User: A cysteine sits in a strand at this site on dynein light chain from Paramecium, flanked by a leucine and an aspartate. How does this nanobody meet it?

Target: MADPAQQINIKLCDMSSDLLKDAQYIILENLKKHSHERDIAYYIKRELDKRHTGPWHCVVGKNFGIFVTHEEGYYLQAIKGQITIVVWK

Starting nanobody: QVQLVESGGGLVQPGGSLRLSCVDSRSISRAIQMNWYRQAPGKERELVAALFRNGYTNYADSVKGRFTISRDNAKNTVYLQMRDLKPEDTAVYYCNLRLGVFSEGGPWGQGTQVTVSS

Modelled complex:
């Protein structure tokens, strides 16, 4: 039996524990509220900018490559279902 | 130079326990993620457990509640405590460290064989 549909799998994480908890919350909330990948990415980025010094960036999709420069301690790649979410600054 | 050495494997009866160790001549405190993988004959290598620098852990569903990943920075060692071992846990176990999000995968060691058999 699957755990509640809000399961998120952390694939790569360079974040403090407090930042990770907040990022997971923001990601899960916006996956619930929005269905289009661009909208999900927009609202995740916007919420991160409000709650943590930005600028943040966010990519949401099912199958993509990514290679970016990021600040140490500010990168997360998570998966829920078939959707990958990457946030960084 | 010596990169990464796994140890602690062996032959054990079903229900038994083993503790695997992974020592890397580089400091494990520099890794953002420490992983244990396993590979059974004829199968692909699979992630078993991950420990992130911030203390977060992930486990494969097949081992949740039975395996525990941990570290001892003073001894520069990552552990995999395996309990309630089953025949399907039989595999070569590998430790792997990730030093950065986009760093190339760290070197693989020779692995340590775990065999669970009556």

Expert: All structures and outcomes here are computed predictions, untested by experiment. Numbering is sequential along each chain, with no antibody scheme. The nanobody's CDR2 lies along the target from N9 to L20, passing that cysteine, C13. CDR3 reaches target L12, the loop around F67, and Y75.

User: What's your verdict on Q33Y+N58M: a help, a hindrance, or neither?

Expert: A large predicted hindrance. Q33 in CDR1 only grazes target K11 and L12, while N58 in CDR2 hydrogen-bonds to target N9 and the I10 backbone. The variant has no reliable pose, and either swap could be responsible.

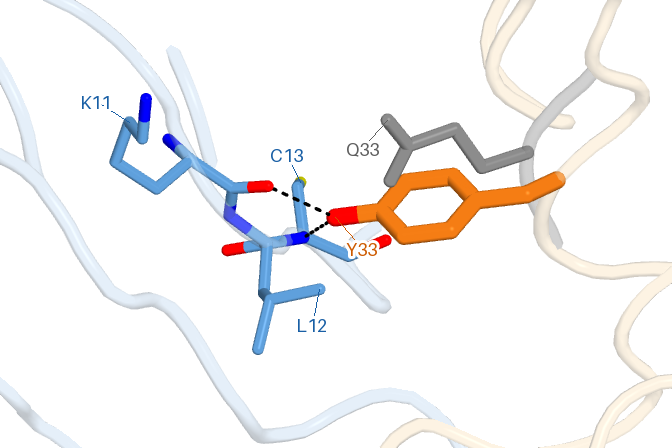
Q33Y beside target K11, L12 and C13, with the old side chain gray, the new one orange and target residues blue. Throughout, dashed lines are the polar contacts of just the one model drawn; some don't hold up in repeat predictions, and the text doesn't count them.

User: Would R53S+Y56N, both in CDR2, be worth keeping?

Expert: No, predicted binding declines. Serine gives up R53's salt bridge to target D14, and asparagine keeps Y56's contact with target L20 but loses I10. Either loss might matter.

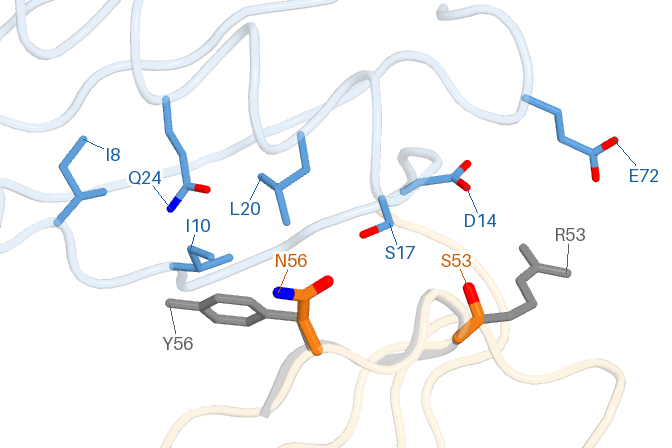
R53S+Y56N with target I10, D14 and L20.

User: How would R53T alone change the interaction?

Expert: It would weaken it, by prediction. The model cannot place this variant confidently, perhaps because short, neutral threonine cannot replace the salt bridge to target D14.

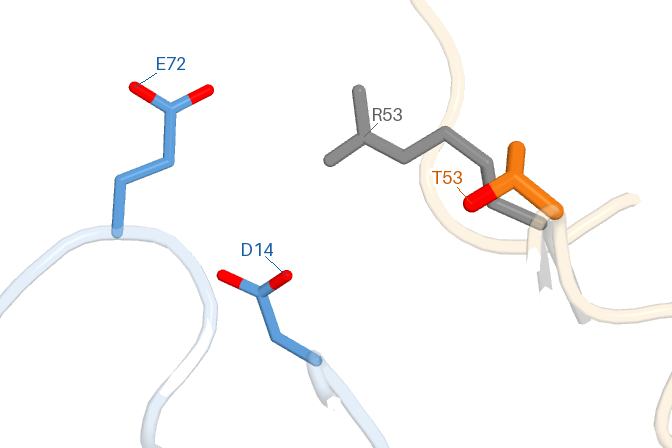
R53T near target D14 and E72.

User: Is I32Y in CDR1 bad news?

Expert: Yes, modelled binding suffers. Tyrosine touches target D14 as isoleucine does, and binder V101 now touches it too, but R53's salt bridge disappears, and V101 and F102 lose target H70. The ring may crowd its neighbors.

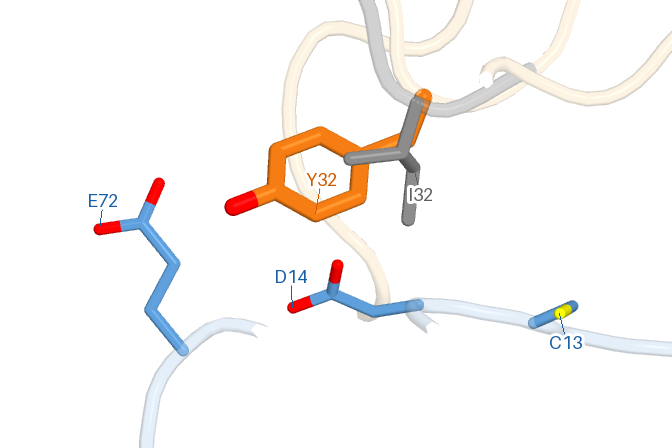
I32Y near target C13, D14 and E72.

User: Does Y56H help or hinder?

Expert: Neither, really, in the prediction. Histidine rests against target I10 and L20 just as tyrosine does, so the smaller ring seems an even trade. The starting design remains the current lead.

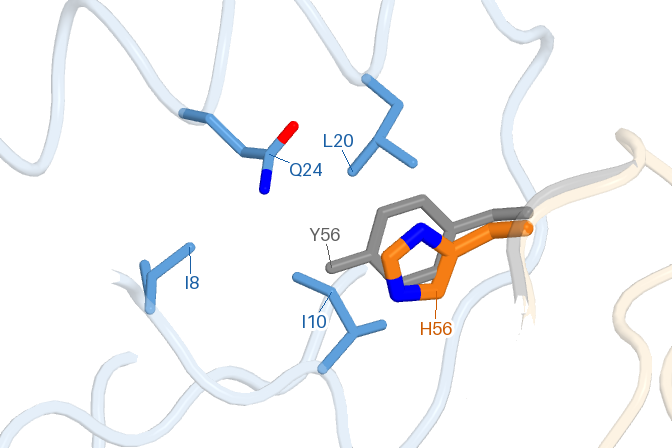
Y56H with target I10 and L20.

User: Is F102L worth adopting?

Expert: No, computed binding drops. F102 in CDR3 nestles against target I66, F67, V68, H70 and Y75. Leucine yields no trustworthy pose, suggesting that this largely hydrophobic patch needs more than a smaller greasy side chain.

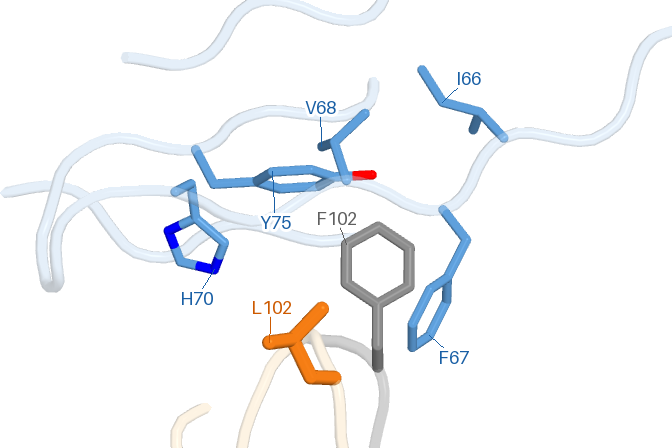
F102L among target I66, F67, V68, H70 and Y75.

User: What would Y56E do?

Expert: It would greatly strengthen predicted binding, and this variant becomes the current lead. Glutamate gives up target I10 but keeps L20, hydrogen-bonds to S17 and forms a salt bridge with K21. That polar start of a helix apparently suits an acid.

Elsewhere, binder Q33 gains hydrogen bonds to the target's K11 and C13 backbone. I32 loses target D14, F52 loses L12, and N58 touches N9 without its former hydrogen bond.

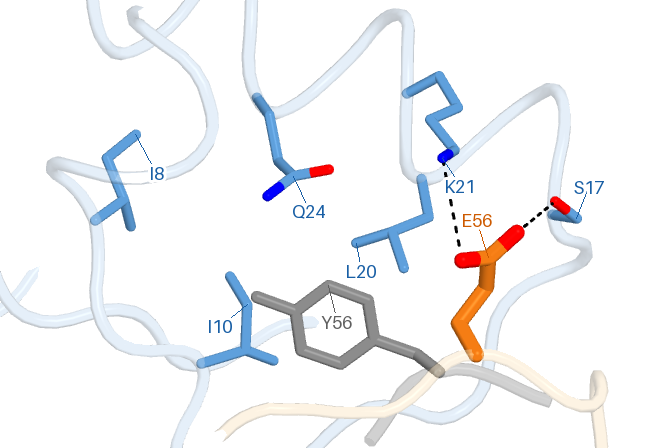
Y56E with target I10, S17, L20 and K21.

User: Is V101P bad news on top of that?

Expert: Yes, predicted binding suffers badly. In the current lead, CDR3's V101 touches target L12, H70 and Y75. Proline loses L12 and may constrain the loop. Binder I32 regains target D14, Q33 touches L12 and N58 recovers its N9 hydrogen bond, apparently without compensating.

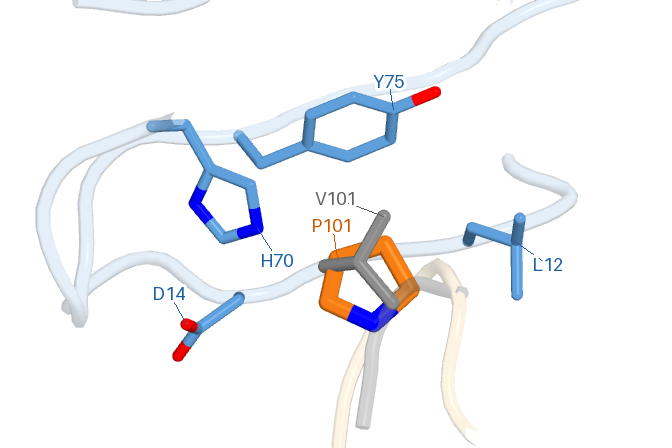
V101P with target L12, H70 and Y75.

User: Your verdict on F102W?

Expert: A major hindrance, as modelled. Tryptophan keeps most of phenylalanine's contacts and adds a hydrogen bond to the target's V68 backbone, but loses H70. Binder V101 also leaves target L12, and N58 packs less against I10. The larger ring may fit awkwardly.

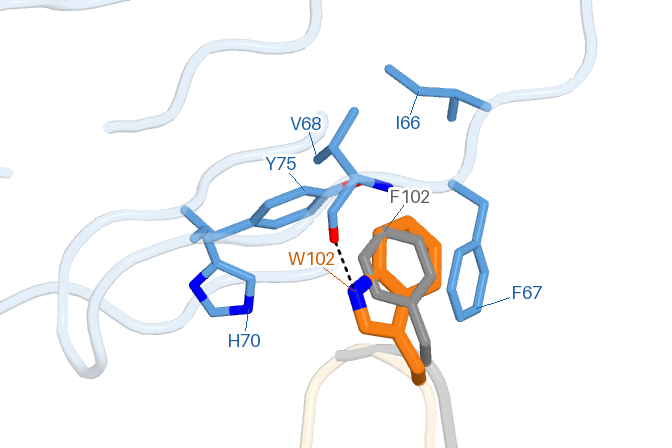
F102W among target I66, F67, V68, H70 and Y75.

User: Would F102Y be worth keeping?

Expert: No, predicted binding falls steeply. Tyrosine also hydrogen-bonds to the target's V68 backbone, but of phenylalanine's packing partners only F67 remains. Binder N58 regains its hydrogen bond to target N9. Satisfying the hydroxyl may pull the ring out of place.

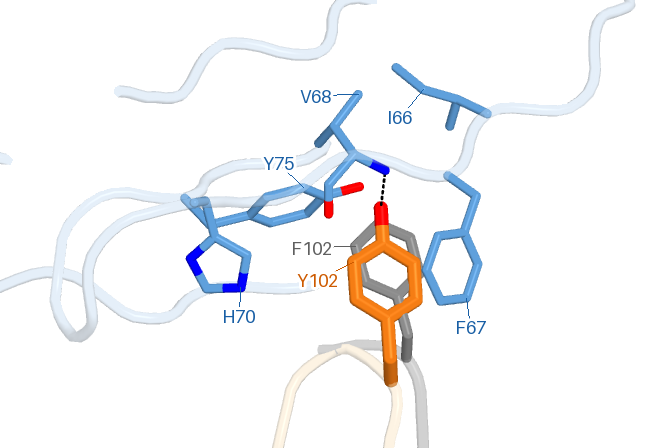
F102Y among target I66, F67, V68, H70 and Y75.

User: How would R53S by itself change things?

Expert: It would weaken the modelled interaction. In the current lead, R53 forms salt bridges with target D14 and E72, while serine makes no lasting contact. As with threonine, the likely cost is lost reach and positive charge.

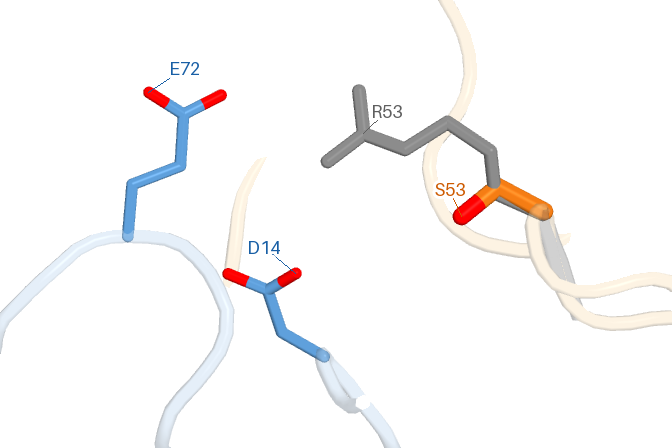
R53S near target D14 and E72.

User: Is N58F+F102W bad news?

Expert: Yes, computed binding suffers heavily, and no dependable pose emerges. Phenylalanine cannot reproduce N58's side-chain hydrogen bonding beside target I10, but F102W is already costly alone, so N58F's share is unclear.

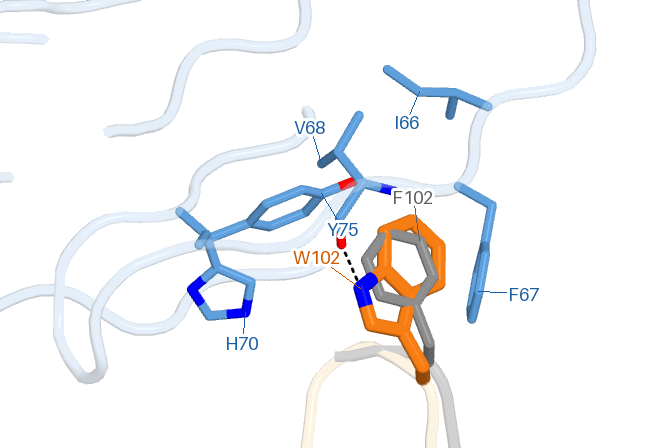
F102W from this pair, with target I66, F67, V68, H70 and Y75.

User: Where do you land on A31V+E56D?

Expert: A predicted help, making this the current lead, with both swaps carried forward. Position 31 in CDR1 has no stable target contact before or after. Aspartate keeps the hydrogen bond to target S17 and the contact with L20, but loses the K21 salt bridge. The contacts don't explain the gain, and neither swap can claim it alone.

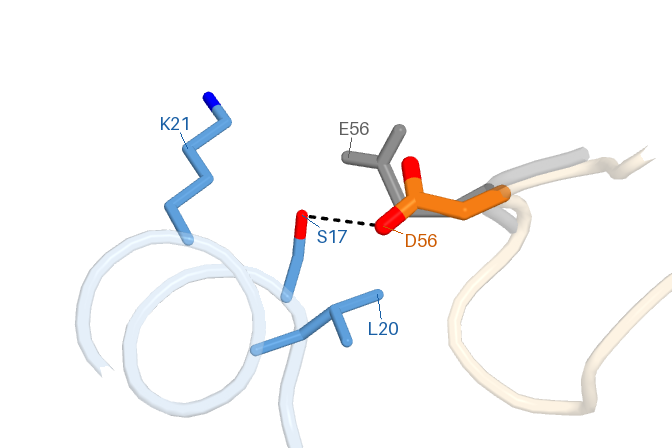
E56D with target S17, L20 and K21.

User: Should Q33E be adopted?

Expert: No, predicted binding declines sharply, with no credible pose. In the current lead, Q33 touches target L12 and hydrogen-bonds to the K11 and C13 backbone. Glutamate has a similar shape but lacks the amide's hydrogen donor, which that pairing probably needs.

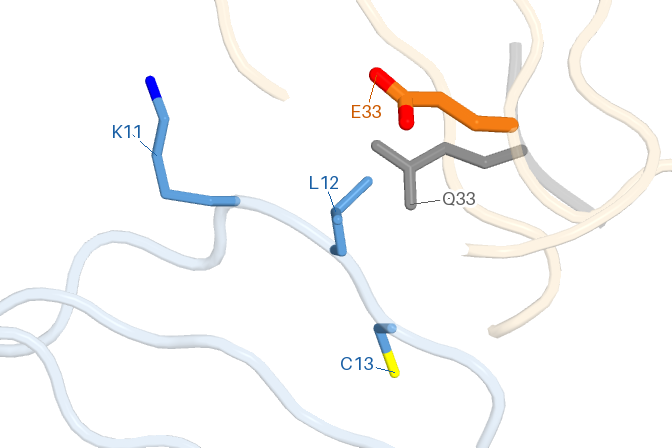
Q33E beside target K11, L12 and C13.

User: What would Q33K+V101Q do to the interaction?

Expert: It would weaken it greatly, by prediction, leaving the pose uncertain. Lysine removes the amide facing the target's strand, and glutamine puts a polar group where valine meets target L12, H70 and Y75. Their effects can't be separated.

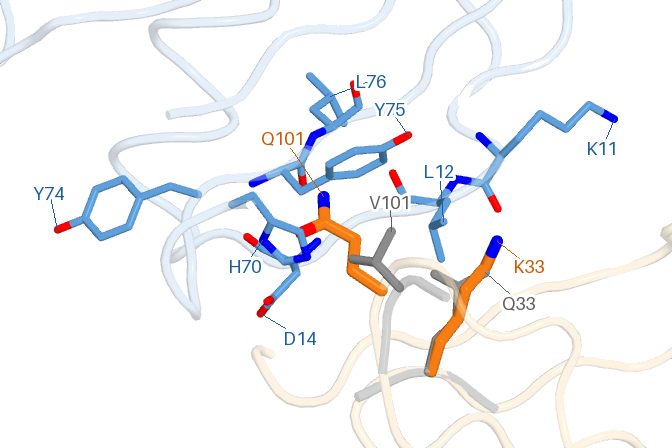
Q33K+V101Q laid onto the earlier design's pose, with target K11, L12, H70 and Y75.

User: Is F52L in CDR2 bad news?

Expert: Yes, modelled binding suffers severely. F52 lies against target I10 and C13, and with leucine the model finds no convincing placement. A broad, flat ring may cover that surface better.

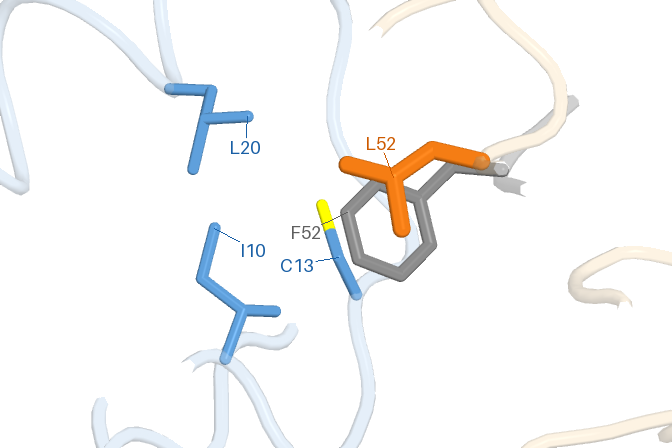
F52L with target I10, C13 and L20.

User: Is D56N+N58Q a help, a hindrance, or neither?

Expert: A predicted hindrance. Position 56 still meets target S17 and L20, and position 58 still meets N9 and I10, with hydrogen bonds intact. The contacts offer no explanation, though the lost charge or the longer amide could matter.

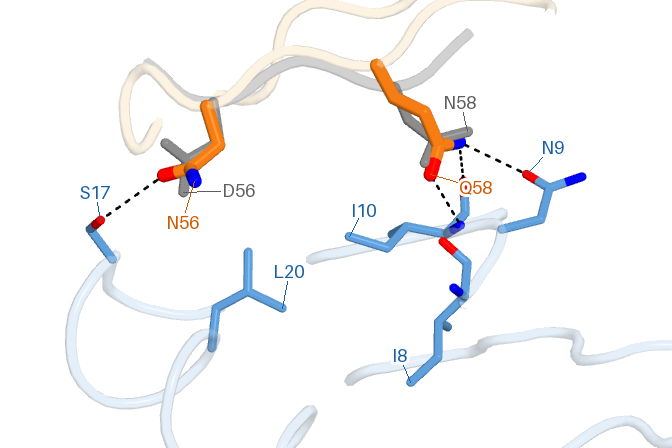
D56N+N58Q with target N9, I10, S17 and L20.

User: Which design comes out best overall?

Expert: The one carrying A31V+Y56D relative to the start, reached through Y56E. Its predicted binding is far better than the starting design's, with moderate confidence in the interface.

Final nanobody: QVQLVESGGGLVQPGGSLRLSCVDSRSISRVIQMNWYRQAPGKERELVAALFRNGDTNYADSVKGRFTISRDNAKNTVYLQMRDLKPEDTAVYYCNLRLGVFSEGGPWGQGTQVTVSS

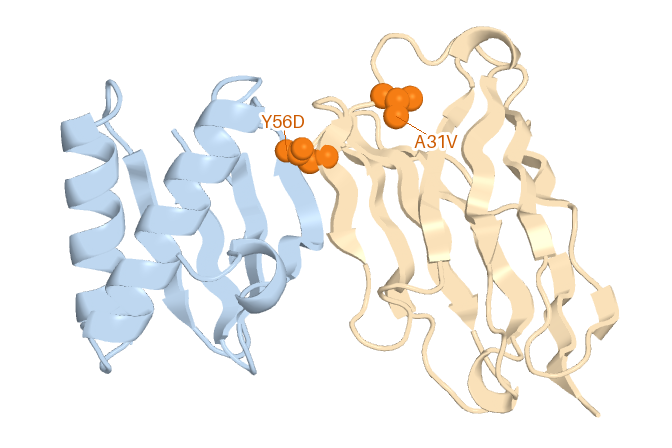
The final complex, target pale blue and binder pale orange, with side chains that differ from the start as orange spheres.

User: So what does this target want from a binder?

Expert: The predictions favor an acid at binder position 56, near target S17 and L20, though a salt bridge to K21 appears optional. They favor arginine at 53 for target D14, and amides along the target's strand: Q33 for the K11 and C13 backbone and, less certainly because it never changes alone, N58 for I10. For packing, they favor F52 against target I10 and C13, V101 against L12, H70 and Y75, and F102 against the patch around F67. Binder N54 and R98 also touch the target but are never varied.

The predictions argue against shrinking either phenylalanine to leucine, enlarging F102 even for an extra hydrogen bond, and placing a charge at 33, tyrosine at 32, proline at 101 or a short neutral side chain at 53.